The target is a DNA-binding helix-turn-helix protein from Bacteroidales, possibly one domain of a longer chain, and the binder is a nanobody. Every structure and outcome described here is a prediction model's view of the interface, not a laboratory result. Residues are numbered sequentially along each chain as shown.

Target sequence: MNIKEQIQKRGFTVSQVAALMTNKNGGKGITQSSLSQIINGNPSLDKLKEIASIIGISVSELLQDETSNIIICPVCGAKLELNKKEE

Starting nanobody: QVQLVESGGGLAQAGGSLRLSCAASGRLSENRLDAWFRQPPGKEREFVAAGMFSNGRLYYADSVKGRFTISRDNAKNTVYLQMNSLKPEDTAVYYCAAWDNPDDYPDYYYEYWGQGTQVTVSS

The two are predicted to dock like this:
């Protein structure tokens, strides 16, 4: 999963993004360890949109890695080939 | 070693303005996240504003957008919160905070908080 690398590439740390993430009460601030668990686990689309918005990129950019056609399935953990063409 | 000290709090009338300052003693990197939080009486601490000034990204709570402005003077190592059009619900203790990641330890994070400054807005 590429999310930590995208955060760092944009000049942020995980702790900085965590400080800006929405908590259960609607305010801002979750723990760094909570965000690490989200990033290393199976983040919801809402969490991905929030991270992307904080660091100023799109969700598709957030999910890219150096082998951009391969992702980890969030349900089963298998490597999947992602087609870049949307049709 | 790093201490954050807020100043500029006090009593204001509704519709008035205050400018809070947060001076840092010690070294913080230019790529730190600077923020203001507040704790209204009897309520949980809540986010007000933040800036990632190395890349120019600013963040505001919806309740303060258009009224409050966060800024930073790198030469003075000071972060500001300009508070305009104050309302009684802005009454709170205001805390500055910083999330710093020194260049030598990319996986190690420093979180700093000030002691707080009281802002009271009367109608």
């Amino acid at each position: 999963m590429n999310i930590k690398e995208q955060i760092q590439k944009r000049g942020f740390t995980v702790s900085q993004v965590a400080a800006l993430m929405t908590n259960k009460n609607g305010g801002k601030g979750i723990t760094q360890s909570s965000l690490s668990q989200i990033i290393n686990g199976n983040p919801s689309l809402d969490k991905l949109k929030e991270i992307a918005s904080i660091i100023g990129i799109s969700v598709s950019e957030l999910l890219q890695d150096e082998t951009s056609n391969i992702i980890i399935c969030p349900v089963c953990g298998a490597k999947l080939e992602l087609n870049k063409k949307e049709e | 070693q790093v201490q954050l000290v807020e100043s500029g709090g006090g009593l204001a009338q509704a519709g008035g303005s205050l400018r809070l300052s947060c001076a840092a003693s010690g070294r913080l990197s230019e790529n730190r996240l600077d923020a203001w939080f507040r704790q209204p009486p009897g309520k949980e601490r809540e986010f007000v504003a933040a800036g990632m000034f190395s890349n120019g990204r600013l963040y505001y709570a919806d309740s303060v957008k258009g009224r409050f402005t966060i800024s930073r003077d790198n030469a003075k190592n000071t972060v500001y919160l300009q508070m305009n059009s104050l309302k009684p619900e802005d009454t709170a203790v205001y805390y500055c905070a910083a999330w710093d990641n020194p260049d030598d330890y990319p996986d190690y994070y420093y979180e700093y908080w000030g002691q707080g400054t009281q802002v009271t807005v009367s109608s």

## Step 1: positions 55 and 106

Two swaps go into the starting design, the first reference: p.Asn55Val in CDR2 and p.Pro106Asp in CDR3. Together they are predicted to bind more tightly, and both are carried forward. Asn55 only grazes the target's Arg10 and Phe12, whereas Val55 rests against Phe12. Pro106 has no lasting contact. Asp106 forms a salt bridge with the target's Lys4, hydrogen-bonds through its side chain to the backbone of Val14, lies against Val14, and uses its own backbone to hydrogen-bond Gln32. An acid facing a lysine probably helps, though the two swaps are not separated.

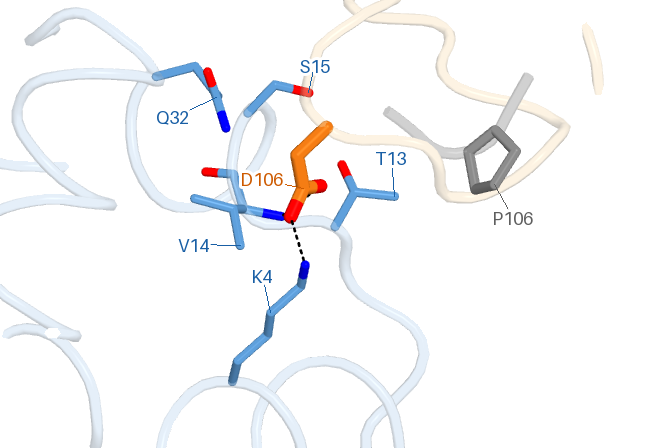
Close-up of p.Pro106Asp, with the old side chain in gray, the new one in orange and target residues Lys4, Thr13, Val14, Ser15 and Gln32 in blue; the old binder is laid onto the new pose. In every panel, a dashed line is a polar contact in that particular model; the text goes by what most predictions agree on, which may be fewer bonds.

## Step 2: positions 52, 59, 106 and 107

This step combines p.Met52Asp and p.Tyr59Ile in CDR2 with p.Asp106Thr and p.Asp107Gln in CDR3. Predicted affinity falls sharply, and the reference stays as it was. In the reference, Met52 lies against the target's Phe12 and Gln16. Tyr59 covers Leu20 and Ile54 and hydrogen-bonds to the backbone of Ile54, Asp106 holds Lys4, and Asp107 lightly touches Gln32. With all four swaps the model no longer places the binder confidently, so no new contacts can be read. Losing the charge opposite Lys4 may contribute, but the blame cannot be divided.

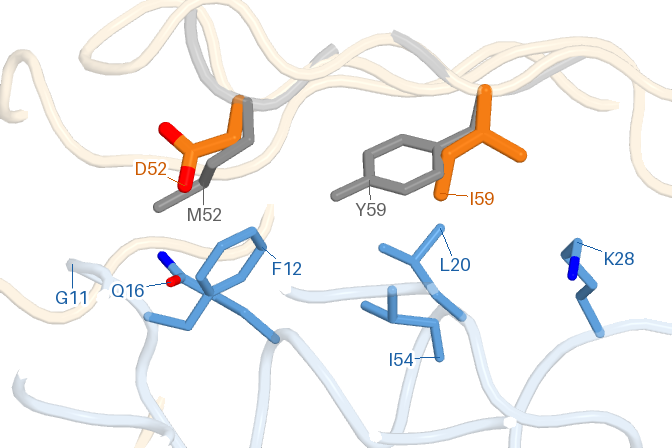
Close-up of p.Tyr59Ile and p.Met52Asp near target residues Gly11, Phe12, Gln16, Leu20, Lys28 and Ile54, with the variant laid onto the earlier design's pose.

## Step 3: position 59

A single CDR2 swap, p.Tyr59Asn, is tested alone. It is expected to hurt binding badly, and the reference keeps Tyr59. That tyrosine rests on the target's Leu20 and Ile54 while its side chain hydrogen-bonds to the backbone of Ile54. With Asn59, the predicted placement becomes unreliable. A likely reason is that asparagine is small and polar, with no aromatic ring to cover two greasy target side chains.

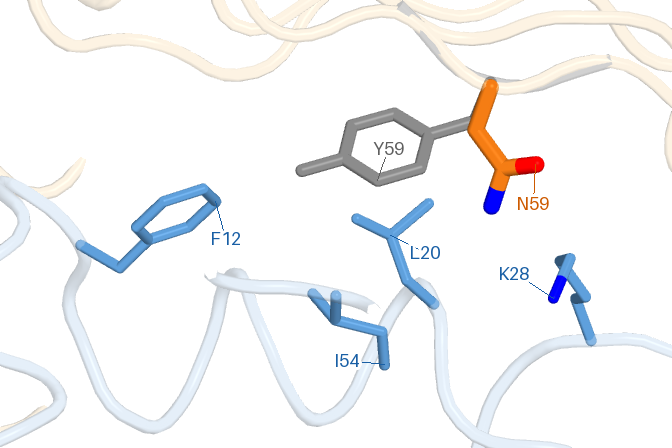
Close-up of p.Tyr59Asn near target residues Phe12, Leu20, Lys28 and Ile54, with the variant laid onto the earlier design's pose.

## Step 4: position 106

Here p.Asp106His changes one CDR3 residue. The variant is predicted to bind much more weakly, so Asp106 remains in the reference. The aspartate's salt bridge with the target's Lys4, its hydrogen bonds to Val14 and Gln32, and its contact with Val14 all disappear; His106 keeps no lasting hold on the target. Histidine lacks aspartate's negative charge, which plausibly explains the loss beside a lysine.

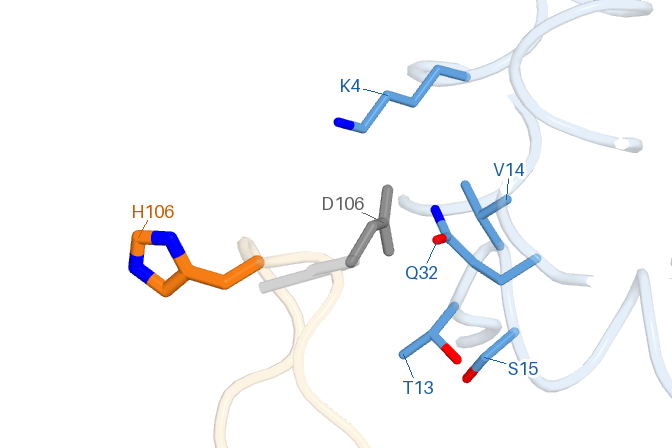
Close-up of p.Asp106His near target residues Lys4, Thr13, Val14, Ser15 and Gln32.

## Step 5: positions 57 and 106

The swaps are p.Arg57Tyr in CDR2 and p.Asp106Ser in CDR3. Predicted affinity decreases by a large margin, and neither is kept. Arg57's side chain hydrogen-bonds to the backbone of the target's Ser53 and Ile54 and lies along Ile55 and Gly56, while Asp106 pairs with Lys4. The variant has no trustworthy pose to show what replaces these contacts. Both swaps remove a charged side chain, a plausible source of trouble, but their shares stay unknown.

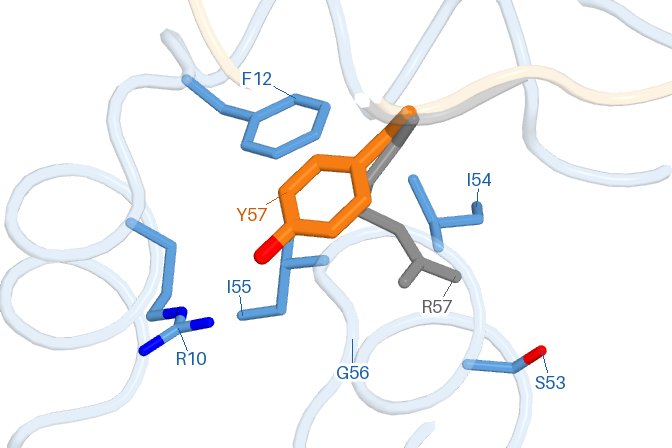
Close-up of p.Arg57Tyr near target residues Arg10, Phe12, Ser53, Ile54, Ile55 and Gly56, with the variant laid onto the earlier design's pose.

## Step 6: positions 59 and 106

Next, p.Tyr59Leu in CDR2 is paired with p.Asp106Tyr in CDR3. The pair is expected to hurt severely, and the reference is unchanged. Leu59 gives up the aromatic ring over the target's Leu20 and Ile54 and the hydrogen bond to Ile54's backbone; Tyr106 gives up the negative charge opposite Lys4. The interface is no longer modelled with confidence. Either loss could matter, and this step cannot say which dominates.

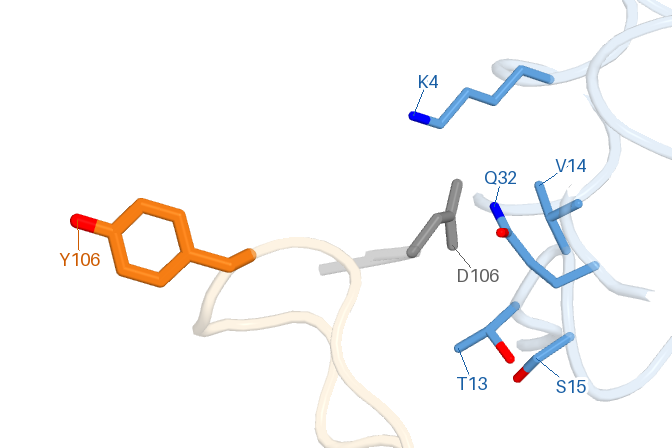
Close-up of p.Asp106Tyr near target residues Lys4, Thr13, Val14, Ser15 and Gln32, with the variant laid onto the earlier design's pose.

## Step 7: position 33

One CDR1 swap, p.Leu33Pro, is made. Predicted affinity drops steeply, and Leu33 stays. In the reference it rests against the target's Gln16 and Leu20, two neighbors along one helical face. Pro33 leaves the model without a dependable placement. Proline is more compact than leucine and stiffens the chain, so it may both cover less and disturb the loop.

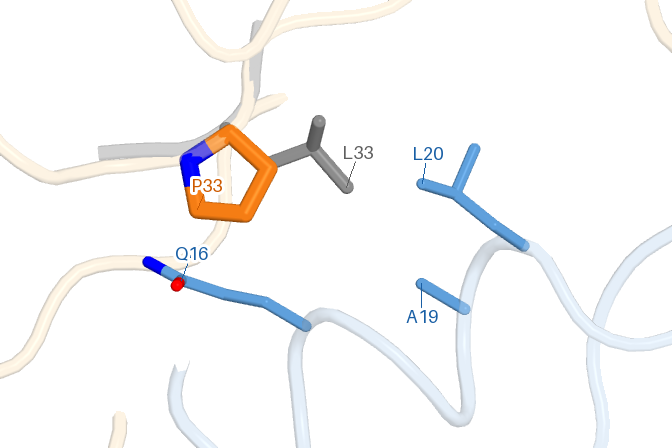
Close-up of p.Leu33Pro near target residues Gln16, Ala19 and Leu20, with the variant laid onto the earlier design's pose.

## Step 8: position 57

The CDR2 swap p.Arg57Ile stands alone. It is predicted to bind far more weakly, and the reference retains Arg57. The arginine's side chain hydrogen-bonds to the backbone of the target's Ser53 and Ile54, and it also touches Ile55 and Gly56. No confident arrangement survives with Ile57. Isoleucine can offer greasy contact but no side-chain hydrogen bond, which probably leaves those backbone groups unsatisfied.

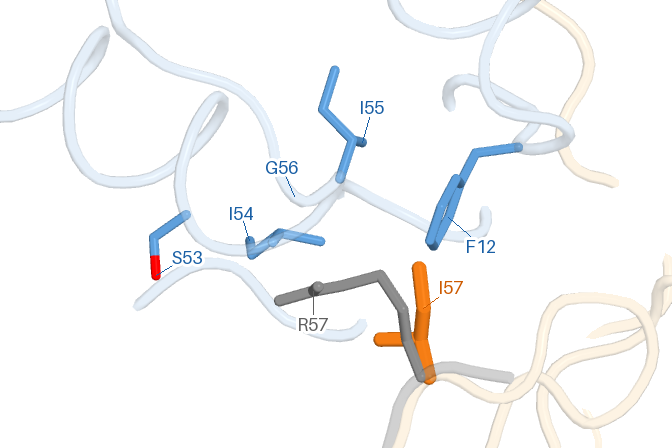
Close-up of p.Arg57Ile near target residues Phe12, Ser53, Ile54, Ile55 and Gly56, with the variant laid onto the earlier design's pose.

## Step 9: position 57

At the same CDR2 position, p.Arg57Ser is tried alone. Predicted affinity falls, though less drastically than with isoleucine, and Arg57 is kept. Now the binder is still placed, but Ser57 merely brushes the target's Phe12; the hydrogen bonds to Ser53 and Ile54 and the contacts with Ile55 and Gly56 are gone. Serine is polar but short, so it probably cannot span the distance arginine covers.

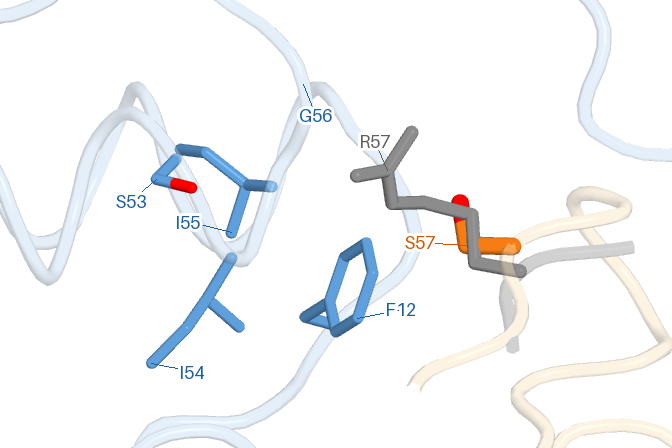
Close-up of p.Arg57Ser near target residues Phe12, Ser53, Ile54, Ile55 and Gly56.

## Step 10: positions 32, 33, 52 and 59

Four swaps arrive together: p.Arg32Tyr and p.Leu33Ile in CDR1, and p.Met52Glu and p.Tyr59Arg in CDR2. The combination is expected to hurt greatly, and none is carried forward. Arg32 has only slight contact with the target's Gln16. Leu33 touches Gln16 and Leu20, Met52 touches Phe12 and Gln16, and Tyr59 covers Leu20 and Ile54. The new arrangement is not predicted reliably. Placing charged groups at 52 and 59, near greasy target residues, may be costly, but no single swap can be singled out.

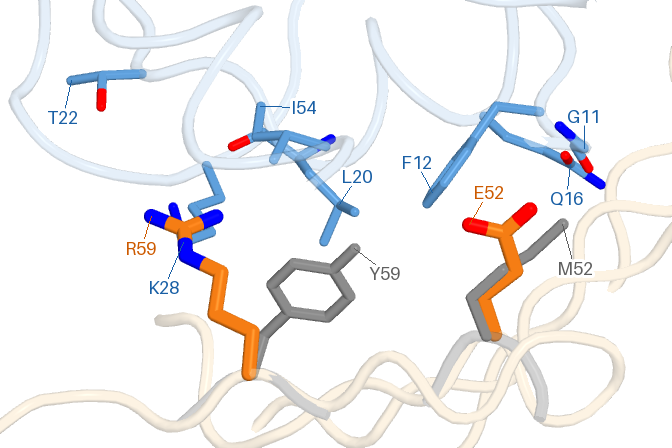
Close-up of p.Tyr59Arg and p.Met52Glu near target residues Gly11, Phe12, Gln16, Leu20, Thr22, Lys28 and Ile54, with the variant laid onto the earlier design's pose.

## Step 11: position 52

In CDR2, p.Met52Lys is made by itself. Predicted affinity rises, and Lys52 joins the reference. Met52 offers only contact with the target's Phe12 and Gln16. Lys52 still lies against Phe12 and adds side-chain hydrogen bonds to the backbone of Gly11 and to Gln16. A long side chain with a charged, polar end plausibly suits this spot because it can do both jobs.

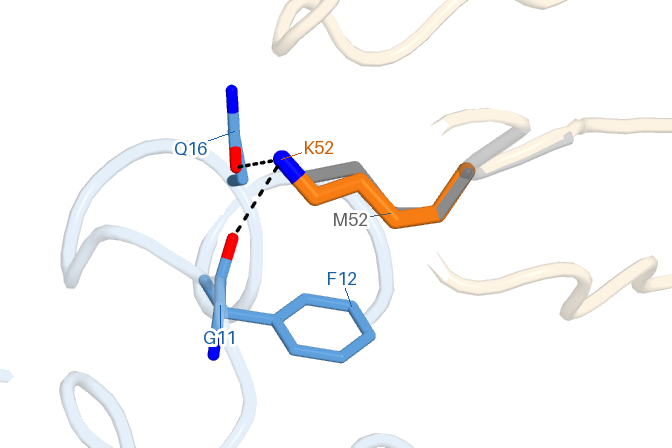
Close-up of p.Met52Lys near target residues Gly11, Phe12 and Gln16.

## Step 12: positions 50, 57, 59 and 101

The CDR2 swaps p.Ala50Asn, p.Arg57Asp and p.Tyr59Gln are joined by p.Asn101Arg in CDR3. As a set they are predicted to bind much more weakly, and the reference holds. Ala50 sits lightly near the target's Leu20. Asn101 hydrogen-bonds to Thr13 and Ser15, while Arg57 and Tyr59 grip the Ser53–Gly56 stretch. These contacts cannot be traced in the variant, whose pose is uncertain. Reversing the charge at 57 is one plausible harm among several.

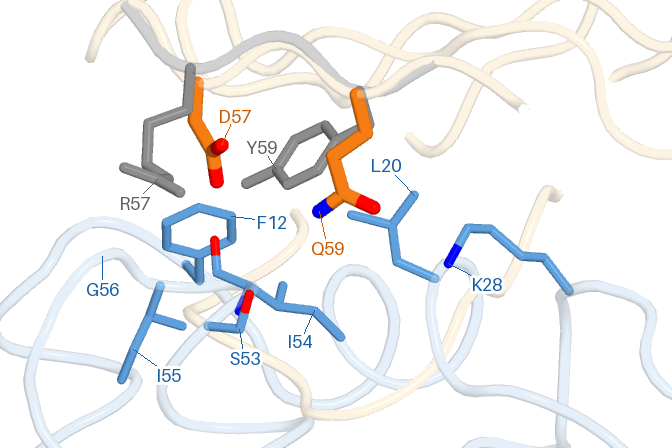
Close-up of p.Arg57Asp and p.Tyr59Gln near target residues Phe12, Leu20, Lys28, Ser53, Ile54, Ile55 and Gly56, with the variant laid onto the earlier design's pose.

## Step 13: positions 33, 99, 101 and 109

This set holds p.Leu33Val in CDR1 and p.Trp99Leu, p.Asn101Thr and p.Tyr109Phe in CDR3. A large decrease in predicted affinity follows, and all four are set aside. Val33 keeps the target's Gln16 but loses Leu20. Leu99 touches Gln16 but loses Trp99's backbone hydrogen bond to it and the contact with Ala19. Thr101 hydrogen-bonds to Gln16 instead of Thr13 and Ser15, and Phe109 keeps Ser15 but not Gln32. Elsewhere, Asp106 gains a hydrogen bond to Thr13 and Arg57 loses Ile55. Smaller side chains at 33 and 99 probably cover less, though the effects remain mixed.

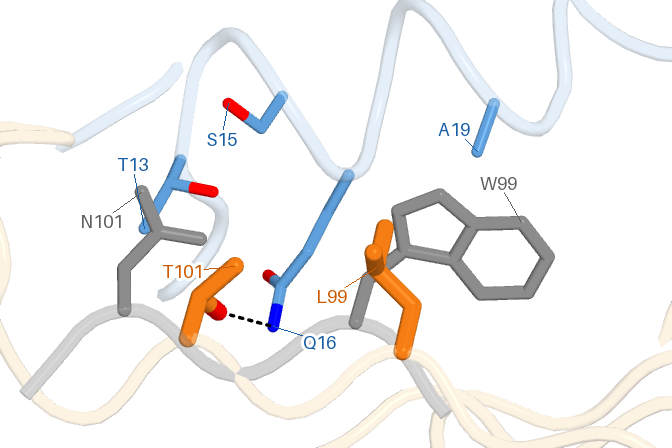
Close-up of p.Asn101Thr and p.Trp99Leu near target residues Thr13, Ser15, Gln16 and Ala19.

## Step 14: positions 59 and 104

The swaps are p.Tyr59Phe in CDR2 and p.Asp104Ser in CDR3. Predicted affinity is essentially unchanged, so the reference is not replaced. Phe59 still covers the target's Leu20 and Ile54 but loses the hydrogen bond to Ile54's backbone. Asp104's faint touch on Gln8 and Thr13 vanishes. Asp106 gains contact with Lys4 and a hydrogen bond to Gln8, while Arg57 loses Ile55 and Gly56. Keeping the aromatic ring may be what preserves the predicted binding.

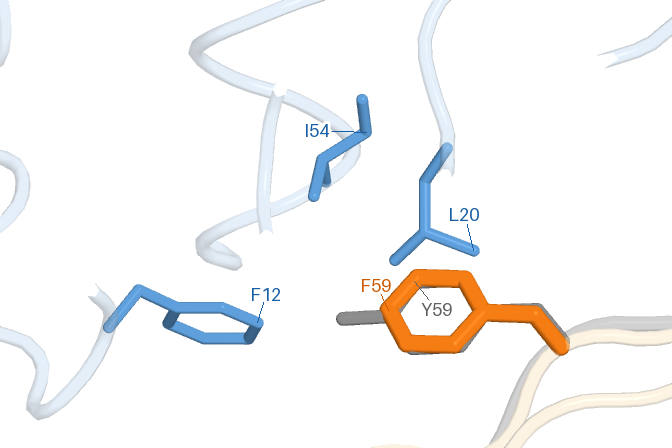
Close-up of p.Tyr59Phe near target residues Phe12, Leu20 and Ile54.

## Step 15: position 31

A lone CDR1 swap, p.Asn31Gly, removes a side chain. It is expected neither to help nor to hurt noticeably, and Asn31 remains. Before and after, residue 31 hydrogen-bonds through its backbone to the target's Gln16. Because that bond does not use the side chain, losing it probably costs little.

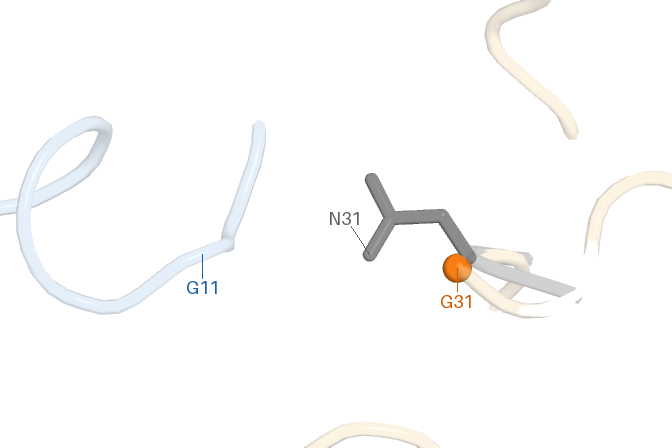
Close-up of p.Asn31Gly near target residue Gly11.

## Step 16: positions 59 and 99

Here p.Tyr59Leu in CDR2 meets p.Trp99Asp in CDR3. The double variant is predicted to bind far more weakly and is not adopted. Leu59 keeps the target's Ile54 but loses Leu20 and the hydrogen bond. Asp99 only skims Ser15 and Gln16, without Trp99's backbone hydrogen bond to Gln16 or its contact with Ala19. Lys52 and Tyr109 pick up some new contacts, but Arg57, Asn101 and Tyr109 also lose some. Trading two aromatic rings for smaller groups likely hurts, without showing which matters more.

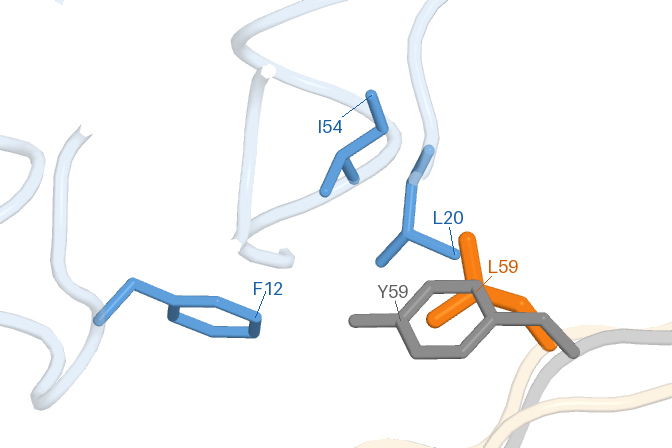
Close-up of p.Tyr59Leu near target residues Phe12, Leu20 and Ile54.

## Step 17: positions 31, 55, 107 and 109

Four swaps are combined: p.Asn31Asp in CDR1, p.Val55Pro in CDR2, and p.Asp107Tyr and p.Tyr109Asp in CDR3. Predicted affinity stays about level, and the reference stands. Asp31 keeps the backbone hydrogen bond to the target's Gln16. Pro55 loses Phe12 and just grazes Arg10, and Tyr107 lacks the slight contacts Asp107 has with Lys4 and Gln32. Asp109 gives up Gln32 but hydrogen-bonds to Thr13 and Gln16, with a backbone hydrogen bond to Ser15. Asn101 loses its contact with Thr13. The polar gains at 109 may offset losses elsewhere.

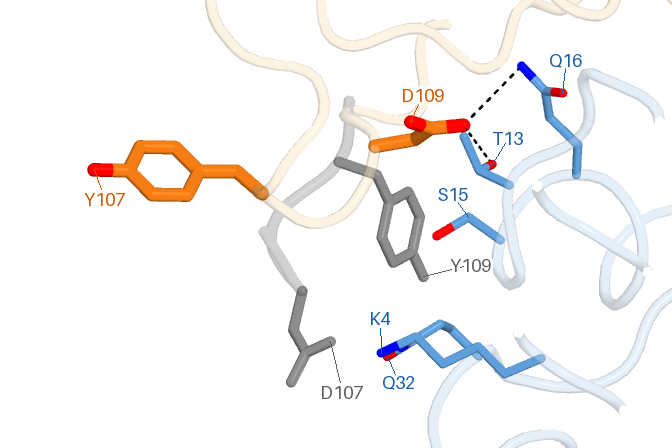
Close-up of p.Tyr109Asp and p.Asp107Tyr near target residues Lys4, Thr13, Ser15, Gln16 and Gln32.

## Step 18: positions 52, 57, 59 and 107

The set is p.Lys52Arg, p.Arg57Ser and p.Tyr59Phe in CDR2, with p.Asp107Ser in CDR3. Predicted affinity falls heavily, and the reference keeps all four original residues. At stake are Lys52's hydrogen bonds to the target's Gly11 and Gln16, Arg57's to Ser53 and Ile54, and Tyr59's to Ile54. The model gives no firm pose for the variant. Shortening residue 57 probably contributes, since that swap alone is already predicted to weaken binding; the rest is unresolved.

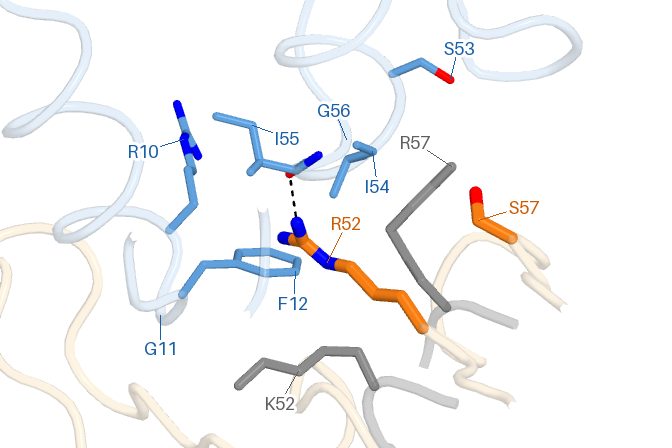
Close-up of p.Arg57Ser and p.Lys52Arg near target residues Arg10, Gly11, Phe12, Ser53, Ile54, Ile55 and Gly56.

## Step 19: positions 101, 104, 109 and 110

All four swaps lie in CDR3: p.Asn101Ser, p.Asp104Gly, p.Tyr109Ser and p.Tyr110Phe. Together they are predicted to bind more tightly, and they enter the reference. Ser109 gives up the target's Gln32 but gains a side-chain hydrogen bond to Thr13 and a backbone one to Ser15. Ser101 loses hydrogen bonds to Thr13 and Ser15, Gly104 makes only slight contact, and residue 110 has no lasting contact either way. These mixed changes do not fully explain the gain, and no swap can claim it.

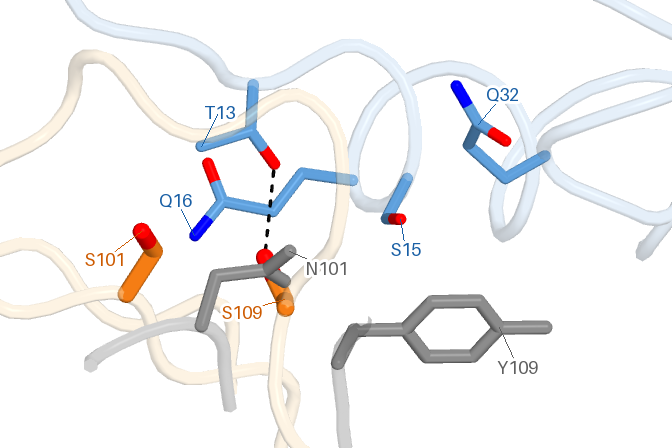
Close-up of p.Tyr109Ser and p.Asn101Ser near target residues Thr13, Ser15, Gln16 and Gln32.

## The final design

The design from step 19 is the overall best, predicted to bind far more tightly than the starting nanobody.

Final nanobody: QVQLVESGGGLAQAGGSLRLSCAASGRLSENRLDAWFRQPPGKEREFVAAGKFSVGRLYYADSVKGRFTISRDNAKNTVYLQMNSLKPEDTAVYYCAAWDSPDGYDDYSFEYWGQGTQVTVSS

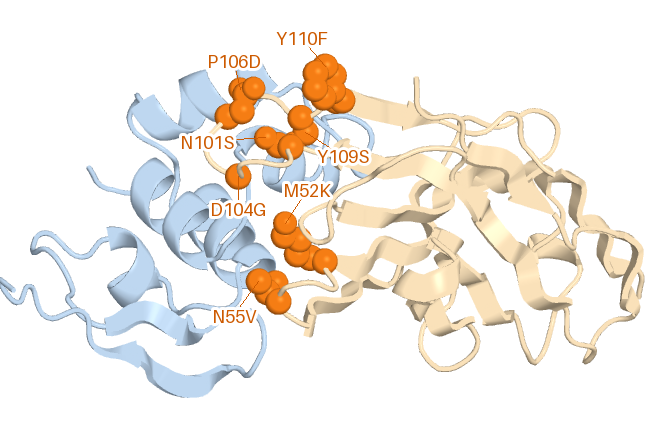
The whole final complex, with the target in pale blue, the binder in pale orange and the side chains that differ from the start as orange spheres.

## What this target wants from a binder

The predictions favor an aromatic residue at 59, resting on the target's Leu20 and Ile54. Asparagine alone is predicted to fail badly there, while phenylalanine holds level in one pairing, so the ring seems to matter more than the hydrogen bond. At 57 they favor arginine, long enough to reach the backbone of Ser53 and Ile54; serine and isoleucine each weaken predicted binding on their own.

At 52, lysine is the supported choice, combining contact with Phe12 and hydrogen bonds to Gly11 and Gln16. Acids there appear only in failing combinations, as does arginine, so their own effects are unproven. Leucine suits 33, against Gln16 and Leu20, and proline should be avoided. Tryptophan at 99 is worth keeping, though its replacements were never tested alone.

Near Lys4, a negative charge is favored. Replacing Asp106 with histidine is predicted to be very damaging, and no uncharged residue tried at 106 does well. In the final model, however, the salt bridge to Lys4 comes from neighboring Asp107, so keeping both acids is the cautious choice. Small polar residues at 101 and 109 are compatible with the best prediction, but their separate value is unknown. Position 31 tolerates change because it works through its backbone, and valine at 55 offers a modest greasy contact with Phe12 whose benefit was not isolated.